Q: What are the two sequences?

A: The target, a bacterial DUF222 domain-containing protein, is: MTDLPDQQPNPDEPRPEPALPDQPLPEDPALAAAVLEIEAHVAQDGWDQPARLYALVDTAALVAQEPGLAAAMRIDGPGDDGSFTPIEQDGLPPGQALEEALQTIAWPDSVSGCAAVIERLVLPPGTDDEIPDDPTAAELFAREHPDRQEVRMVAGVTRAGASYCALRLRAHDDEQSVVNGTELVPGLLDLLHATLHDTHEHPHEHPHEQGPA

The starting design, a 92-residue minibinder, is: GRRRLAERIFFYGFGDGMDAEDAQDLWDIFMRLLEDDADLREILEQLRKFLSDEEYERLRRLVNNPEEDDEEIRRQLIRAFVKVIGKYIYIR

The predicted pose of the binder on its target:
Amino acid sequence: MTDLPDQQPNPDEPRPEPALPDQPLPEDPALAAAVLEIEAHVAQDGWDQPARLYALVDTAALVAQEPGLAAAMRIDGPGDDGSFTPIEQDGLPPGQALEEALQTIAWPDSVSGCAAVIERLVLPPGTDDEIPDDPTAAELFAREHPDRQEVRMVAGVTRAGASYCALRLRAHDDEQSVVNGTELVPGLLDLLHATLHDTHEHPHEHPHEQGPA
Amino acid sequence: GRRRLAERIFFYGFGDGMDAEDAQDLWDIFMRLLEDDADLREILEQLRKFLSDEEYERLRRLVNNPEEDDEEIRRQLIRAFVKVIGKYIYIR
Repeated sequence: MTDLPDQQPNPDEPRPEPALPDQPLPEDPALAAAVLEIEAHVAQDGWDQPARLYALVDTAALVAQEPGLAAAMRIDGPGDDGSFTPIEQDGLPPGQALEEALQTIAWPDSVSGCAAVIERLVLPPGTDDEIPDDPTAAELFAREHPDRQEVRMVAGVTRAGASYCALRLRAHDDEQSVVNGTELVPGLLDLLHATLHDTHEHPHEHPHEQGPA
Repeated sequence: GRRRLAERIFFYGFGDGMDAEDAQDLWDIFMRLLEDDADLREILEQLRKFLSDEEYERLRRLVNNPEEDDEEIRRQLIRAFVKVIGKYIYIR
């Protein structure tokens, strides 16, 4: 028995995404699917997670070049043309900033993109003057602030320059409230793009060239 | 560079990179969106200056549609809000 809507969706039987999308259509559907898969997976683990990093590899290439790994991951075919398989990397050393770790990454050519998951504590405007200079004290100050809010960001990029993001607020922690889009968190996207392009030819074009304004 | 304090990998002062009035306005909207009985039309009008004309018109039609349920309107306002603040939440 399968109730999967794999033919055509019943009109309005389940509540679809809004009739008018609140973000641009994805320019790279495989990347968007990978980012959304990662977001849904990490959401199962709740909050207060450390940063997580993923390599994005072409599923067909993974199956062809690493059949043992593909079998271990239960990938039983070459997948859709152009699909990506996220492969989670080892965790960061305790206390290491994601930005610092990203500067040391050298992705093999077989890695077509990358993605990261981070959580941020957000404090009210004007709080900057109250934050201790010491990093450990600053972390404690933020974690104990009564007005803190919490955001989880998932962002992915490809060597071709595509990007996609998903954001979730802890205060509205449900699937329907997740926000998706291509350039929701430009600062994180810039860091991720740099890990793919700093050791290779630097294109003069921006990561979103196929969708110019 | 000098972008640490704290390496800020898990902290971001809301509104860094925008003027202080806008930051306070967005924070007030954030707090309003946490309330179960918030006036959704008022929230949309507070968001107006941060939205493109196209996005504002889309949301205005939803808010004014008597057949649309308030929970879905709230979710759409939350999504619009998060889209606005996303570029300001992360500091590297």

Q: Where does the binder sit?

A: Its strand around F11 and Y12 pairs with the target's backbone at L121 and L123. Its second helix lies against target P125 and Q149, its fifth against target L167, H172 and V179, and its tail reaches target M153 and L191. All structures and binding effects here are computed and would need experiments to confirm them.

Q: The first trial changes the binder by I9L/W27E/R75N. Is predicted binding better, or not?

A: Not. It's far worse, and no reliable complex emerges. Before, binder W27 rests on target L123, P124, P125 and Q149, R75 meets target Q176, and I9 has no lasting contact. Replacing a broad ring with a charge on that largely nonpolar patch is a plausible cause, though the changes aren't separated.

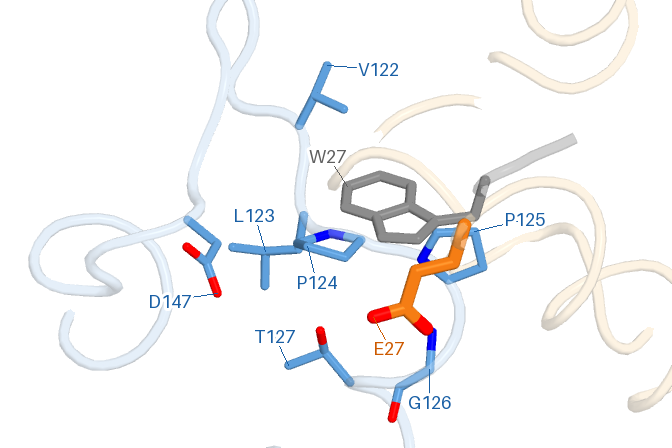
W27E near target L123, P124 and P125, with the old side chain gray, the new one orange and target residues blue. Throughout, dashed lines are the polar contacts of just the one model drawn; a bond that most other predictions lack is treated as absent in the text.

Q: Is the Y12V/R79K/I91K variant predicted to bind more tightly than the start?

A: Yes, and it becomes the working design. The binder repositions: V12 meets target T127 and D128, while the backbone bond from Y12 to target L121 passes to binder I9. K79 gives up arginine's salt bridge to target D22 but still bonds to target Q176's backbone. Position 91 loses a faint contact. The new strand alignment may be what helps.

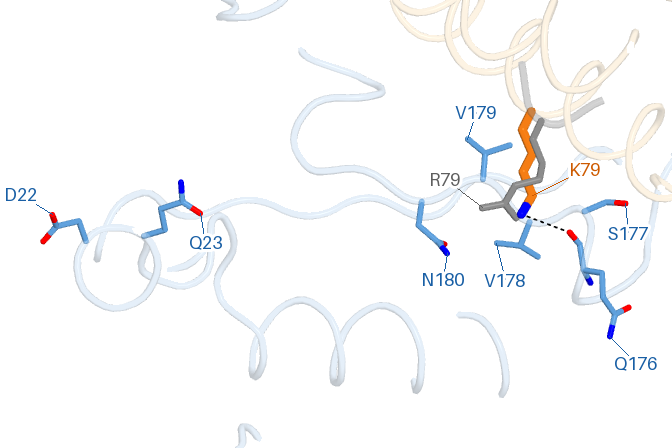
R79K among target D22, Q176, S177 and V179.

Q: In which direction does F11L/A23L/L34Y push predicted binding?

A: Downward, so we discard it. Binder F11 lies against target R120 and bonds to the backbone of target L121 and L123; leucine keeps only the L121 bond. L23 stays on target P125, and position 34 moves from target H172 to A171. The ring at 11 may help hold the strands together.

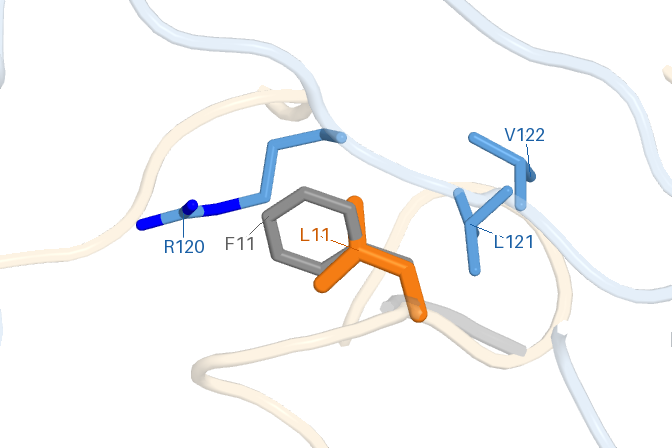
F11L beside target R120, L121 and V122.

Q: Is binding expected to be better after I9G/A23Q/L51I?

A: Better, yes, and this is the new working design. The contacts don't really explain it. Binder I9 bonds to target L121 and touches E139, whereas G9 only grazes the target strand in this model. Q23 stays on target P125, position 51 is off the interface, and binder V12 gains target L123. Glycine's flexibility might ease the turn into the strand.

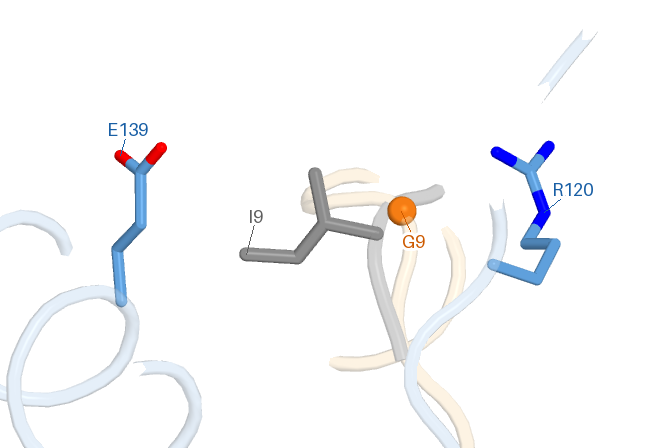
I9G near target R120 and E139.

Q: Does R8Q/F30L/I89L give a tighter predicted binder than the working design?

A: Yes, so these changes carry forward. In the binder's tail, L89 keeps isoleucine's contacts with target V151 and M153, adds V122 and R120, and hydrogen-bonds to R120 through its backbone. Leucine's shape may fit this mostly nonpolar patch better. That could outweigh Q8 losing a bond to target P135, and L30 keeping target Q149 but losing L169.

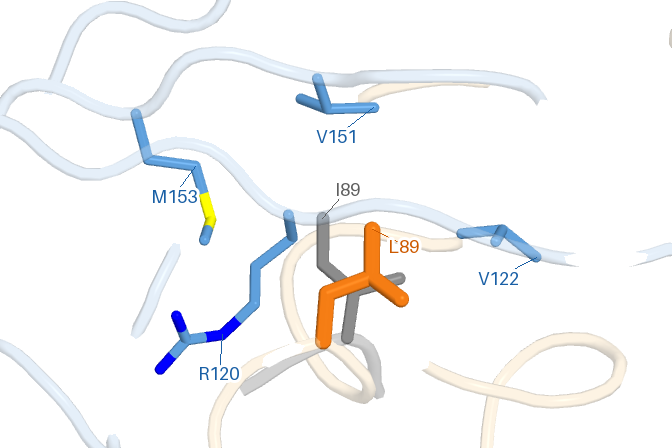
I89L against target R120, V122, V151 and M153.

Q: Which way does F10L/A20R/K83H move predicted binding?

A: Downward, and the working design stays. Binder L10 loses phenylalanine's contact with target A142, though it gains a backbone bond to target L121. R20 brushes target P125, which alanine doesn't reach. On the fifth helix, H83 keeps target L184 but loses V179, perhaps lacking lysine's reach.

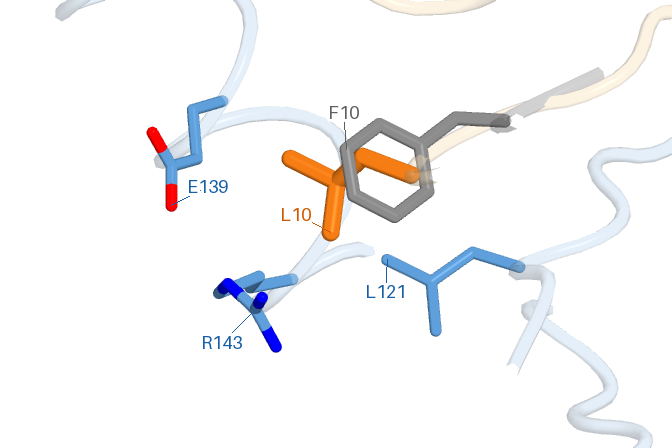
F10L near target L121, E139 and R143, with the old binder laid onto the new pose.

Q: Does F10L/F14W/L47F improve predicted binding, or not?

A: No, it's about the same, and we don't keep it. Binder L10 loses target A142 and R143, and backbone bonds between the strands drop out. W14 adds target P125 to its V122 contact, possibly compensating, while position 47 remains off the interface. So F10L needn't always lower the prediction.

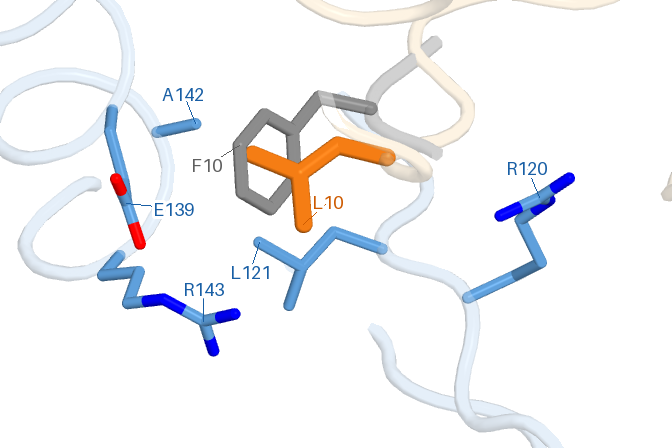
F10L beside target L121, E139, A142 and R143.

Q: Is F11Y/A20R/K83H expected to bind more tightly?

A: No; binding is weaker, so it's dropped. Binder Y11 leaves target R120 for L123 and I131 and hydrogen-bonds to target D128, but loses phenylalanine's backbone pairing. R20 finds no partner, and H83 again loses target V179. Both trials containing A20R/K83H decline, so tyrosine may not be the cause.

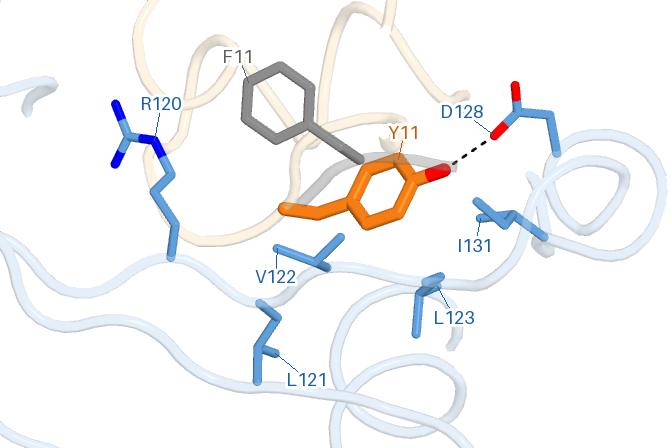
F11Y near target R120, L123, D128 and I131.

Q: Where does E68Q/R75A/L89E push predicted binding?

A: Downward, and we set it aside. The binder shifts, with E89 leaving target V122, V151 and M153 to skim the stretch from target V185 to L188. A75 can't make arginine's hydrogen bond to target Q176. Either loss could matter, while position 68 touches nothing in either form.

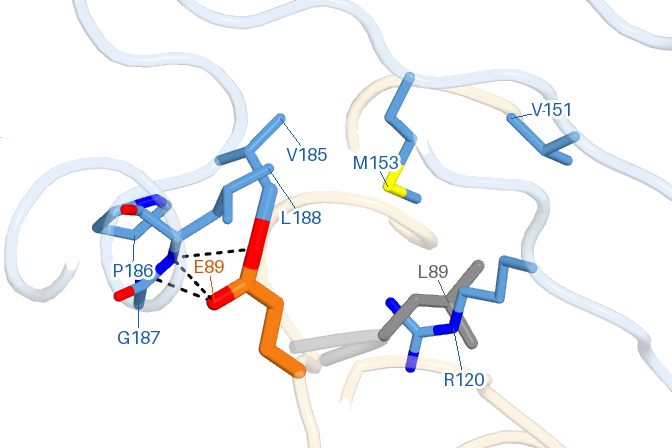
L89E among target V151, M153 and V185 to L188.

Q: Is modelled binding better after L30R/R58K/I78R?

A: It's far worse, so none of this is kept. Binder R30 adds hydrogen bonds to target D147, R148 and Q149, where leucine simply rests on Q149. R78 keeps target H172 and adds L169 and a bond to S177; position 58 stays peripheral. The added contacts don't explain the drop, but burying charged groups near target L169 may cost more than the bonds repay.

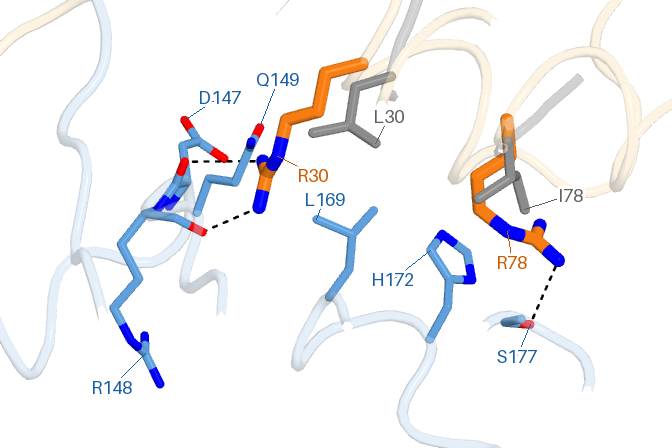
L30R and I78R near target D147, Q149, L169, H172 and S177.

Q: Does W27F/R75N/G86W tighten predicted binding?

A: No; it's much weaker, and is discarded. Binder F27 keeps most of tryptophan's contacts but loses target V122 and picks up D147. N75 bonds to target H172 and S177 instead of Q176. W86 presses against target V151, L167 and L169, where glycine takes up almost no room. Crowding there or the smaller ring at 27 could be responsible.

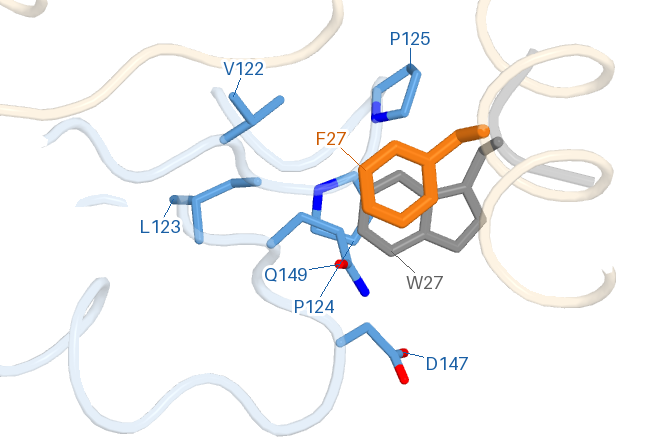
W27F against target V122 to P125, D147 and Q149.

Q: In which direction does E68D/Q76L/L89P take predicted binding?

A: Sharply downward, so the working design stands. Binder positions 68 and 76 have no lasting target contact before or after, which points to L89P. Proline loses all of leucine's contacts, including the backbone bond to target R120. It restricts backbone shape and has no amide hydrogen, so it may distort the tail.

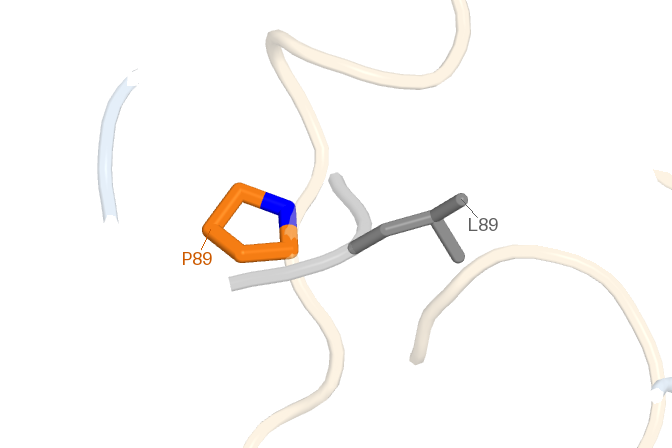
L89P, with the old binder laid onto the new pose and no target residue close enough to draw.

Q: Is binding predicted to be better after L30K/R58N/E71K, or not?

A: Not. It's worse, and we drop it. Binder K30 keeps target Q149, adding a hydrogen bond to it and a contact with L169. N58 and K71 lose faint contacts around target D22 and H172, respectively. As with arginine, a positive charge at 30 may be costly despite the extra bonding.

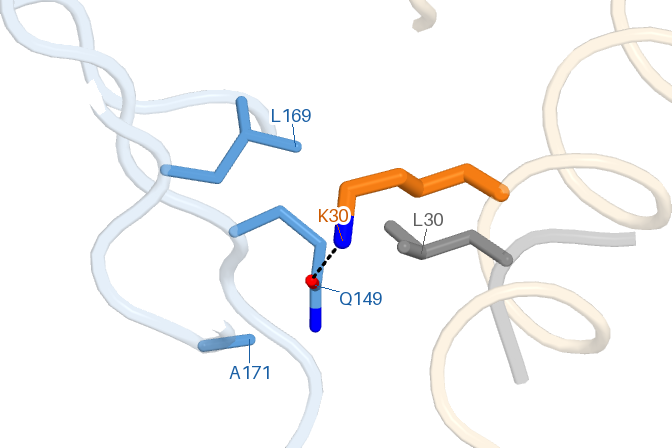
L30K near target Q149, L169 and A171.

Q: Does the Q24Y/I78V/L89D variant bind more tightly in the model?

A: No, binding is essentially unchanged, so it isn't adopted. Binder Y24 stays on target P125, and V78 on target H172. D89 leaves leucine's patch but hydrogen-bonds to the backbone of target G187 and L188, while binder I85 and Y88 now bond to target R120. Aspartate seems to find an alternative anchorage that glutamate and proline miss.

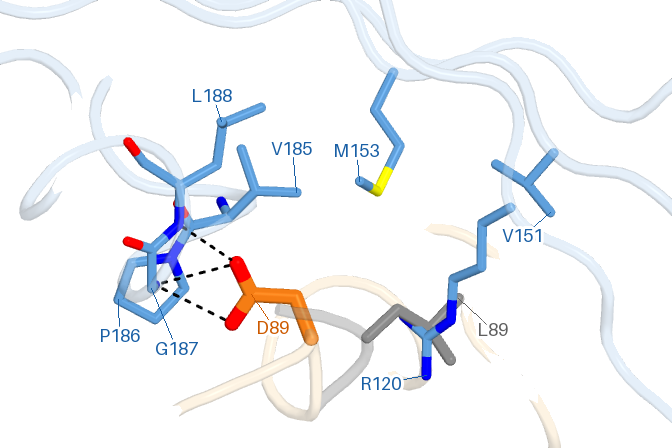
L89D among target R120, M153, G187 and L188.

Q: Which way does R4D/L30V/V82P push predicted binding?

A: Downward, and it goes no further. Binder D4 loses a light touch on target P135, and the shorter V30 no longer reaches target Q149. P82 keeps target L167 and V179 and adds L169, but proline tends to disrupt a helix. Lost reach and helix strain are both plausible causes.

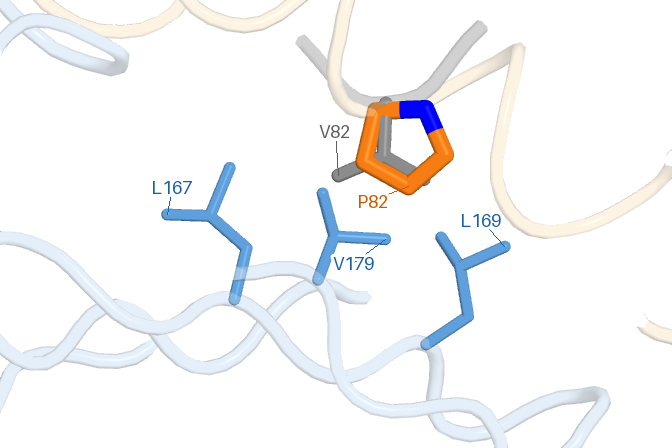
V82P against target L167, L169 and V179.

Q: Is predicted binding better after R2V/Q8F/F14Q?

A: Not better; about level, so we keep the working design. The binder resettles, and F8 meets target L121, A138, E139 and A142, where glutamine only skims E139. But V2 loses arginine's salt bridge to target D128, and Q14 loses the ring's contact with target V122. Gains and losses may cancel.

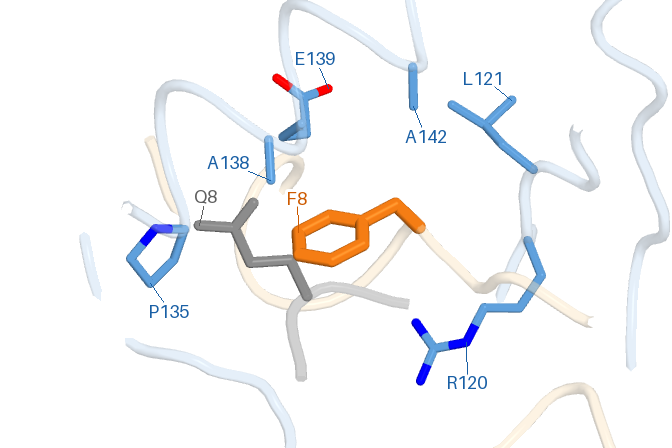
Q8F near target L121, A138, E139 and A142, with the old binder laid onto the new pose.

Q: Is F11D/W27I/R58I predicted to bind more tightly?

A: No; binding is far weaker, so it isn't retained. Binder D11 keeps the backbone pairing and forms a salt bridge with target R120, and position 58 remains marginal. I27 only grazes target V122 and P125, giving up tryptophan's broad coverage. That seems the likeliest cause, since every trial replacing W27 falls steeply, though none changes it alone.

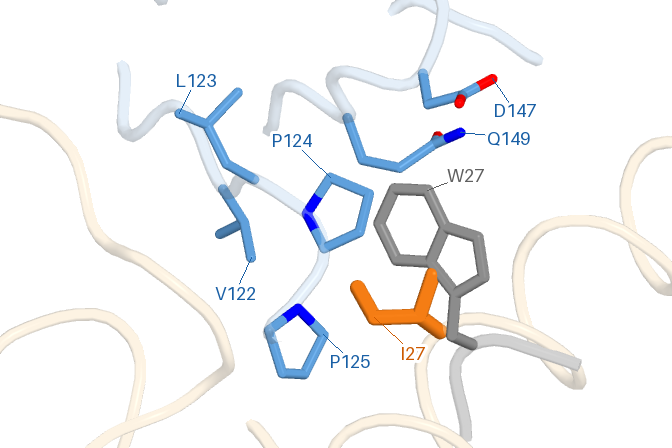
W27I beside target V122 to P125 and Q149.

Q: Which design comes out best overall?

A: The one combining Y12V/R79K/I91K, I9G/A23Q/L51I and R8Q/F30L/I89L. It is predicted to bind far better than the start, with a confidently modelled interface. Its sequence is: GRRRLAEQGFFVGFGDGMDAEDQQDLWDILMRLLEDDADLREILEQLRKFISDEEYERLRRLVNNPEEDDEEIRRQLIKAFVKVIGKYLYKR

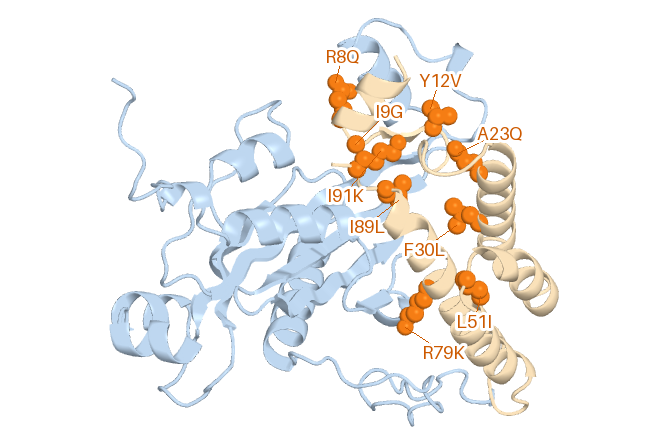
The final complex, with the target pale blue, the binder pale orange and side chains that differ from the start as orange spheres.

Q: What does this target want from a binder?

A: The predictions favor backbone pairing with target L121 and L123, made here by binder G9, F11 and G13, with phenylalanine preferred at 11. Alongside, they favor tryptophan at 27 covering target V122 to P125, and leucine at 30 against target Q149. Binder positions 10 and 14 look more tolerant.

On the fifth helix, the favored design uses long R75, K79 and K83 side chains along target Q176, V179 and L184, nonpolar I78 and V82 against target H172 and L167, and glycine at 86. In the tail, L89 fits against target V122, V151 and M153, although aspartate there can hold level. Binder Y90 lies against target I118, L188 and L191 and bonds to E99, but its importance is untested.

Since changes always come in groups, the cautions are inferences. The predictions argue against replacing W27, shortening R75, putting a positive charge or valine at 30, adding bulk at 86, and placing proline at 82 or 89. Extra hydrogen bonds or salt bridges don't guarantee better predicted binding.